Target, an integron gene cassette protein from Xanthomonadaceae: MAMEKLSAYEQRAIEAIAASDPQRDVILAQLATGKCASRDYTGVGLYTNLAVDPSAALLDEARWKIEDMPKGHAEHPELPDGAGLILWVKDGYISCLESYTYEGSWPQDESLFRLAT

Starting design, a minibinder of 72 residues: SDEAEIELIEREIRILENFVKRQINFIEKLKKLYPDLSDDEIFEKHSDEINTHAIRRTQITADLIAEVIAAN

Modelled complex:
Amino acid sequence: MAMEKLSAYEQRAIEAIAASDPQRDVILAQLATGKCASRDYTGVGLYTNLAVDPSAALLDEARWKIEDMPKGHAEHPELPDGAGLILWVKDGYISCLESYTYEGSWPQDESLFRLAT
Amino acid sequence: SDEAEIELIEREIRILENFVKRQINFIEKLKKLYPDLSDDEIFEKHSDEINTHAIRRTQITADLIAEVIAAN
Repeated sequence: MAMEKLSAYEQRAIEAIAASDPQRDVILAQLATGKCASRDYTGVGLYTNLAVDPSAALLDEARWKIEDMPKGHAEHPELPDGAGLILWVKDGYISCLESYTYEGSWPQDESLFRLAT
Repeated sequence: SDEAEIELIEREIRILENFVKRQINFIEKLKKLYPDLSDDEIFEKHSDEINTHAIRRTQITADLIAEVIAAN
């Protein structure tokens, strides 16, 4: 099973999520080693399953409450309400970027996403 | 006006339909990860993860709907 590079959109999405999170430096360090293990397009979203170097520093999941878990938002000209972004963590490693529309289909041209801060 | 109110309700319905699709899609993701488990076993063994995902998506969707209502 070949690992793929993250897309420019996926890279920018995780960077935007990290920018507003108190564990920003750990997220970015893990992202620097990150590869795409697989992509699940759902029609209304995309799950980007991640693999990171297991030697990378671990995130401390106890520092987040459920409402504080790393998340973001992106704008797209085809999406009336933009897209939601959730960065899932498992066993201290970023494990999945969940991207989803609030309304409408997942757009084909991901280069048009603009990340909100 | 009645037309504006109907359009708001229809938009809210579309947002909620999308939310339901996302809940289903997460369960389907779990089924791909654990292909040897039945549906019941997934809900029993991964209930904490399912609940966390559901709570987070619910909170985010509720905030969006509240913003849509306030803007209109």

The site consists mainly of target strands, which present Tyr47, Ile86, Trp88, Glu98 and Tyr100, and loops carrying Met69, Asp81, Tyr102 and Glu103. The binder's first helix runs from target Asp81 and Glu103 to Asp40, while its second covers Ile66, Met69, Trp88 and Tyr102. All structures and binding outcomes here are computed by a structure prediction model, not measured. Each variant is compared with its parent, the best design up to that point.

## Variant 1

K29Y ranks far higher than the start and becomes the parent. On the first helix, lysine and tyrosine both rest against target Tyr47 and Cys96, but the ring probably covers this uncharged patch better. The binder also shifts, so the benefit may not be wholly local.

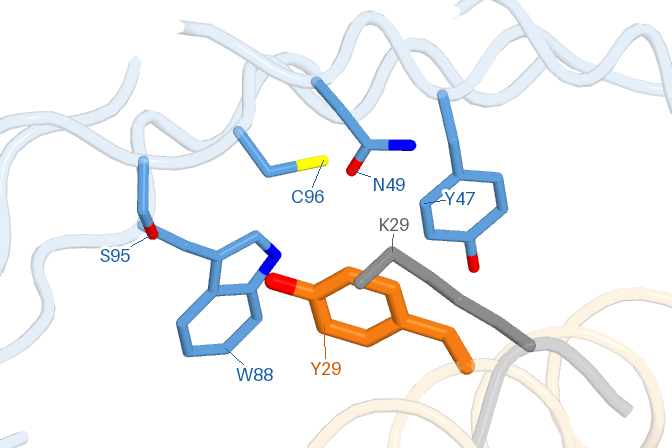
K29Y beside target Tyr47 and Cys96, with the old side chain gray, the new one orange and target residues blue. Here and below, any dashes link polar atoms that lie close in one sampled model; the text counts only contacts that most of the models share.

## Variant 2

N18D+R22E reduces predicted binding. In the first helix, Asn18 hydrogen-bonds to target Thr101 and the Gly104 backbone, whereas aspartate bonds to the Glu103 backbone instead. Binder Arg22 forms a salt bridge with target Glu98, where glutamate brings a like charge. Either swap could be responsible.

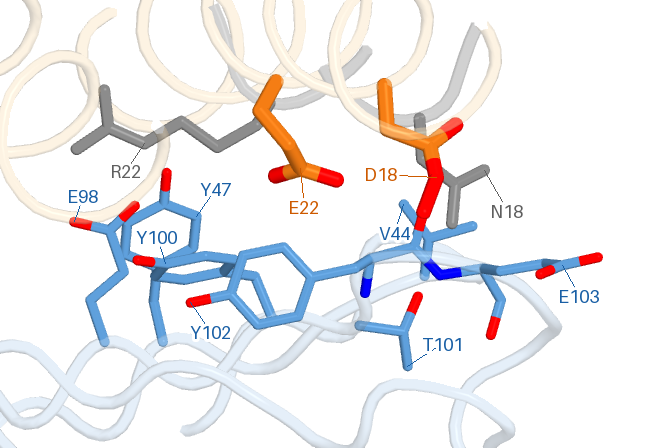
N18D+R22E near target Glu98, Thr101 and Glu103.

## Variant 3

R22Q+E49L ranks level with the parent and is not kept. Binder Gln22 trades the salt bridge for hydrogen bonds to the backbone of target Val44 and Thr101, which may compensate. On the second helix, Leu49 lies against target Trp88, as the glutamate does.

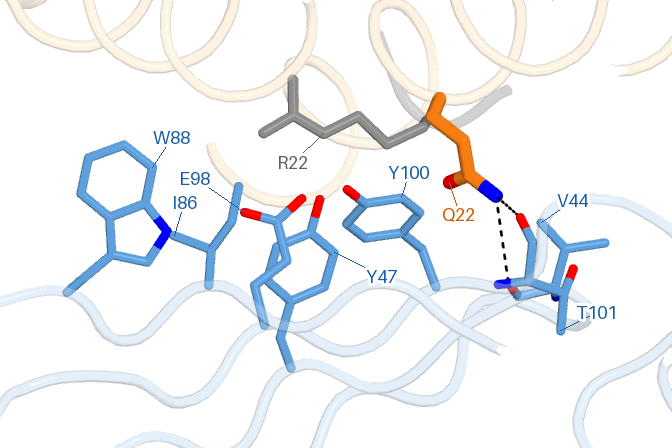
R22Q among target Val44, Glu98, Tyr100 and Thr101.

## Variant 4

N18H+I60H is far less likely to bind, by the model, which finds no reliable placement for it. In the parent, Asn18 bonds to target Thr101, and second-helix Ile60 touches target Asp81 and Tyr102. A histidine ring may fit poorly at either position, but the effects cannot be separated.

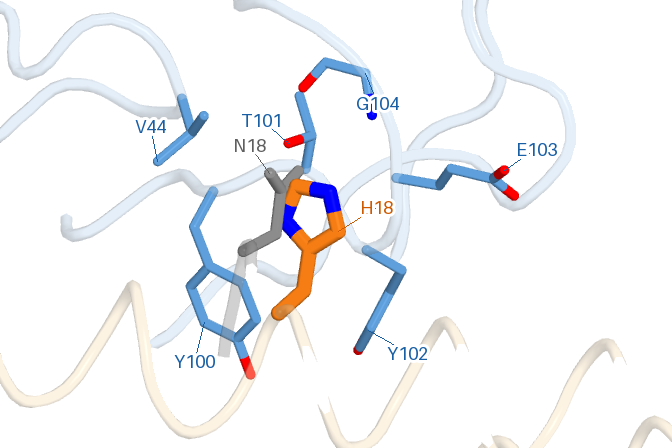
N18H with target Val44 and Tyr100 through Gly104.

## Variant 5

N18V+E49M+H53W ranks far worse. No dependable complex emerges, so only the parent's contacts offer clues. Valine cannot make the side-chain hydrogen bonds of binder Asn18, and tryptophan may crowd the space His53 occupies among target Ile86, Tyr100 and Tyr102. The effect of binder Met49 is unknown.

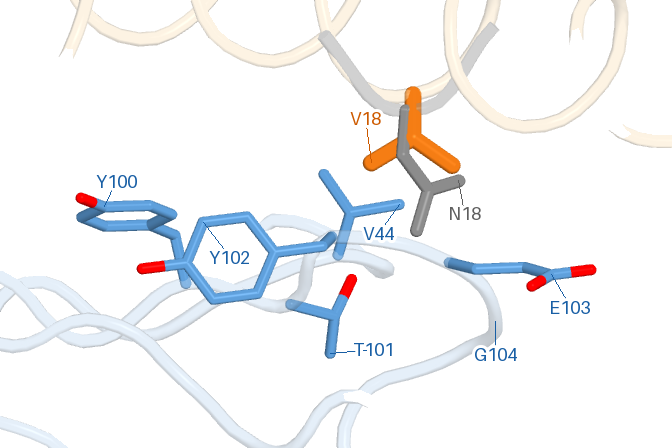
N18V with target Val44, Thr101 and Gly104.

## Variant 6

With D48S+H53Y+I60A, predicted binding is greatly reduced. All three swaps thin the second helix's contacts. Binder Ser48 loses target Ile66, and binder Tyr53 meets target Trp88 instead of the histidine's partners around Tyr102. Binder Ala60 only grazes target Tyr100 and Tyr102. The binder also moves, and no swap can be singled out.

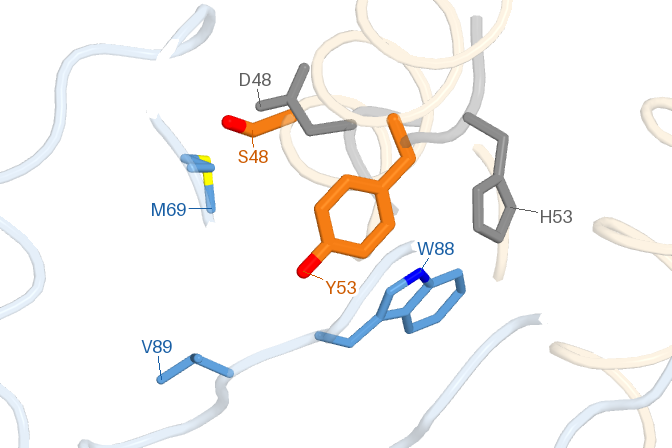
D48S+H53Y near target Met69 and Trp88, with the old binder overlaid on the new pose.

## Variant 7

R56L ranks lower than the parent. Arg56, on the second helix, lies against target Tyr102, whereas leucine settles on Met69 and Ile86. Those nonpolar partners suit it, so the cost may come from the accompanying repositioning, in which binder Arg11 loses its salt bridge to target Glu103.

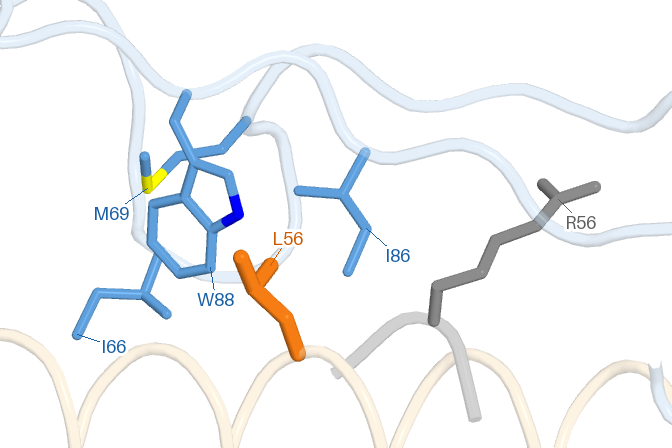
R56L near target Met69 and Ile86, with the old binder overlaid on the new pose.

## Variant 8

R14I is much less likely to bind, by the model. It removes a salt bridge from the first helix to target Glu103, and the binder can no longer be placed with confidence. A branched, nonpolar side chain may suit this polar spot poorly; the result does not show that positive charge is required.

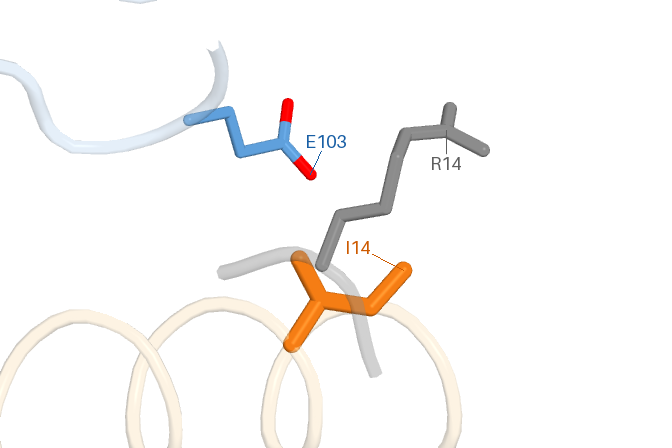
R14I with target Glu103.

## Variant 9

E12I+R22N+L64K ranks far better and becomes the parent. On the second helix, Leu64 has no lasting partner, but lysine hydrogen-bonds to the backbone of target Asp81 and lies along Tyr102. Binder Asn22 gives up the bridge to target Glu98 and only brushes the surface, while position 12 stays out of contact. The lysine's reach is a plausible contributor, though the binder shifts and no swap is tested alone.

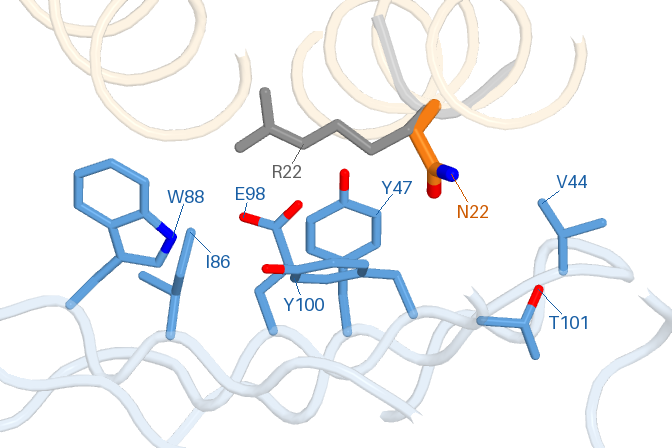
R22N among target Val44, Tyr47, Glu98 and Tyr100.

## Variant 10

I60E+K64V sharply reduces predicted binding. Binder Ile60 sits against target Lys71, Ile86 and Tyr102; glutamate loses the first two and hydrogen-bonds to Tyr100. Binder Val64 touches target Asp81 without bonding to it. Placing a carboxylate in largely nonpolar surroundings may be costly, although valine could also contribute.

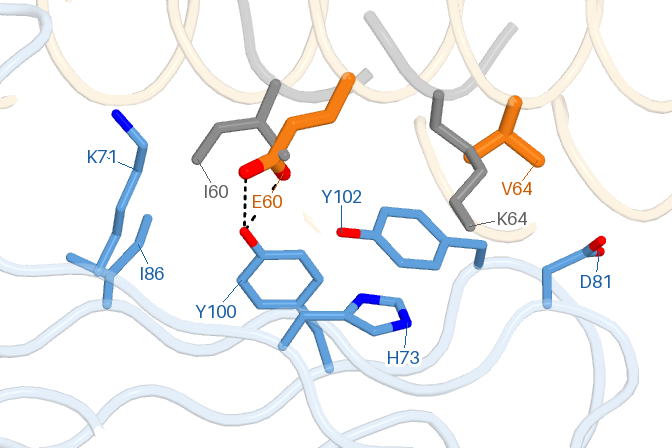
I60E+K64V near target Asp81, Ile86, Tyr100 and Tyr102.

## Variant 11

R11K+R56L+R57L leaves predicted binding essentially unchanged, and the parent stays. Binder Lys11 keeps the salt bridges to target Asp81 and Glu103. On the second helix, Leu56 forfeits hydrogen bonds to the backbone of target Met69 and Pro70, and Leu57 a bridge to target Glu98. Both leucines retain nonpolar contacts, which may suffice.

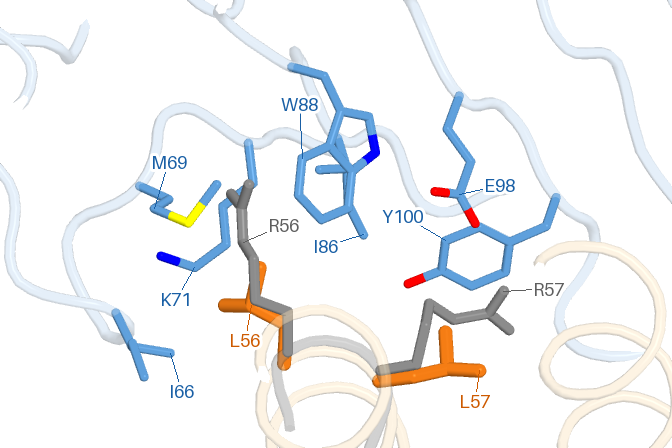
R56L+R57L facing target Met69, Glu98 and Tyr100.

## Variant 12

R14T+R56W+K64F ranks far lower. Binder Thr14 touches target Glu103 without a salt bridge. The two aromatic side chains keep their predecessors' neighbours but lose hydrogen bonds to the backbone of target Met69, Pro70 and Asp81. Added bulk or the combined polar losses could explain the drop.

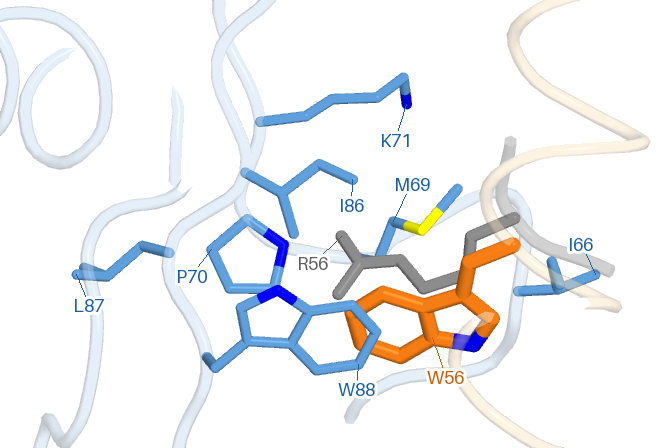
R56W against target Ile66, Met69, Pro70 and Trp88.

## Variant 13

R56L, now made on the newer parent, ranks about the same and is not kept. Here binder Arg56 already lies among target Ile66, Met69, Ile86 and Trp88, and leucine preserves that packing without the backbone bonds. The binder stays in place, which may explain the contrast with variant 7.

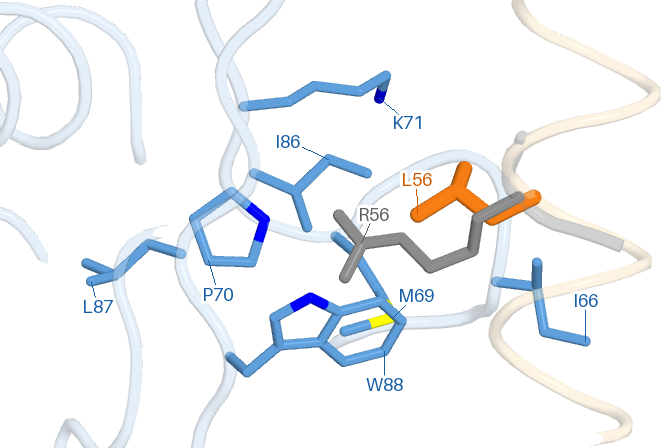
R56L against target Ile66, Met69, Ile86 and Trp88.

## Variant 14

R14E+R56I is about as likely to bind as the parent, by the model, and is not adopted. Binder Ile56 stays on the nonpolar patch around target Met69. Binder Glu14 puts a like charge beside target Glu103 but gains a hydrogen bond to the Gly104 backbone, perhaps offsetting the repulsion. The salt bridge at position 14 thus appears dispensable in this parent.

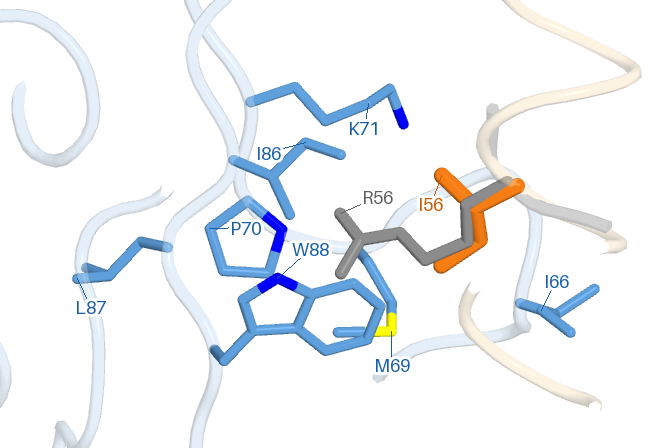
R56I beside target Ile66, Met69 and Trp88.

## Variant 15

With F43L+R56L+R57L, predicted binding is about unchanged and the parent stands. Position 43, on the second helix, makes no persistent target contact with either side chain. Binder Leu56 rests on target Met69, Lys71 and Ile86, and Leu57 on target Tyr100, again suggesting that packing can replace the arginines' polar bonds.

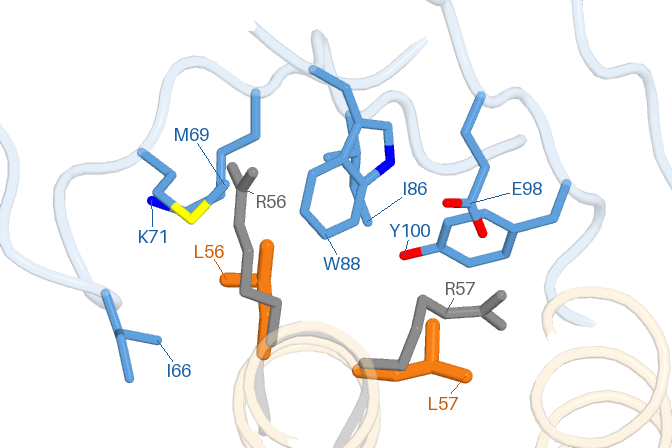
R56L+R57L near target Met69, Lys71, Ile86 and Tyr100.

## Variant 16

R11K alone ranks alongside the parent and is not carried forward. From the first helix, either side chain bridges to target Asp81 and Glu103, so this acidic pair seems to accept both forms of positive charge.

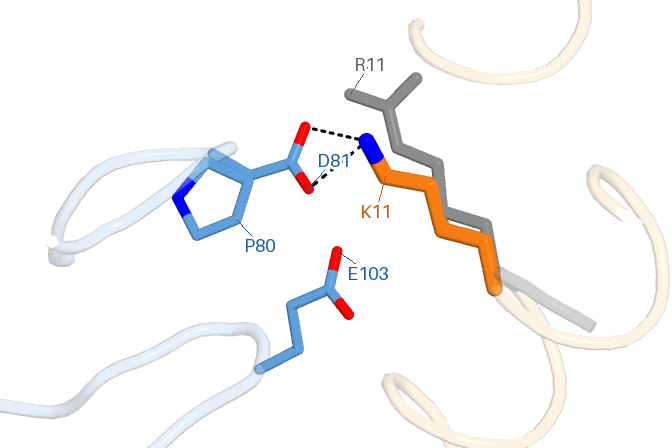
R11K with target Pro80, Asp81 and Glu103.

## Variant 17

R57L+I60A improves predicted binding and becomes the parent. Binder Leu57 keeps only target Tyr100, and binder Ala60 only target Tyr102. Elsewhere, binder Asn22 gains contact with target Tyr100 and a bond to the Thr101 backbone, while binder Phe26 meets target Trp88. Smaller side chains may let the first helix settle more closely. I60A also appears in the much poorer variant 6, so its value may depend on context.

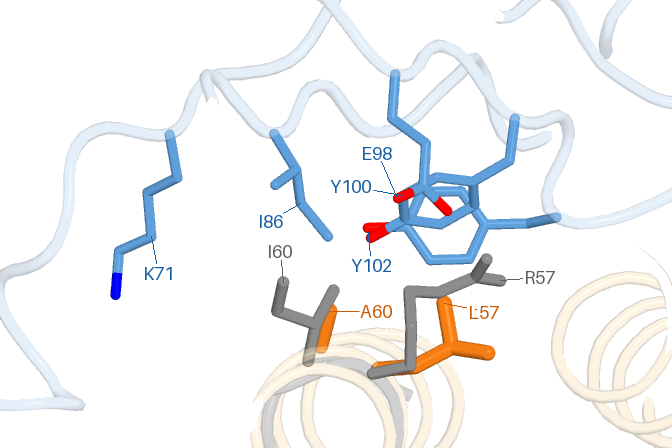
R57L+I60A near target Ile86, Glu98, Tyr100 and Tyr102.

## Variant 18

N22L+K64I ranks about equal to the parent, which is retained. Binder Leu22 lies against target Val44 and Tyr100, and binder Ile64 against target Asp81 and Tyr102. Both positions lose hydrogen bonds to the target backbone, and nonpolar packing plausibly makes up the difference.

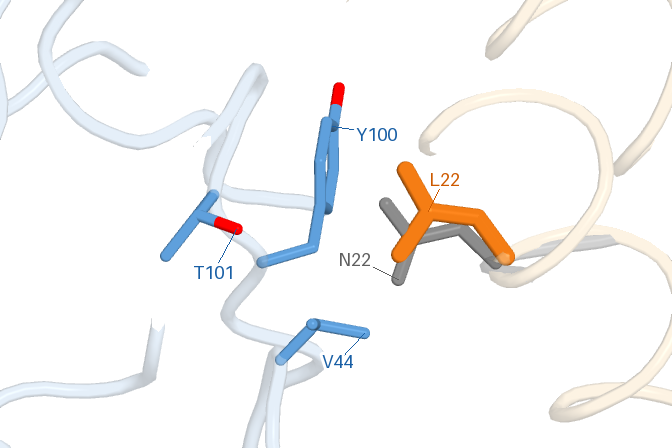
N22L beside target Val44, Tyr100 and Thr101.

## What the predictions favor

The best design overall is variant 17, which carries E12I+R22N+K29Y+R57L+I60A+L64K and ranks far above the start.

Its sequence: SDEAEIELIERIIRILENFVKNQINFIEYLKKLYPDLSDDEIFEKHSDEINTHAIRLTQATADKIAEVIAAN

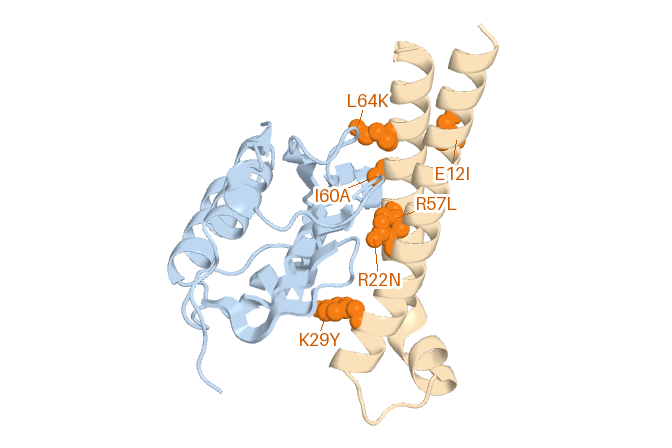
The final complex, with the target pale blue, the binder pale orange and side chains that differ from the start as orange spheres.

On the binder's first helix, the predictions favor tyrosine at position 29 against target Tyr47 and Cys96, the only gain traced to a single swap. They also favor keeping binder Asn18, bonded to target Thr101 and Gly104: every variant replacing it ranks lower, though none changes it alone. Binder position 11 takes arginine or lysine opposite target Asp81 and Glu103, and position 22 accepts uncharged side chains beside target Tyr100. Position 14 fares best with a long polar residue.

On the second helix, the favored pair is Leu57 with Ala60, over target Tyr100 and Tyr102. Binder position 56 accepts arginine, leucine or isoleucine once seated by target Met69. Position 64 suits lysine against target Asp81 and Tyr102, with isoleucine tolerated alongside N22L.

The predictions argue against isoleucine at binder position 14. Less certainly, because the evidence comes from combined swaps, they disfavor threonine at 14, glutamate at 22, glutamate or histidine at 60, and large aromatic replacements at 53, 56 and 64.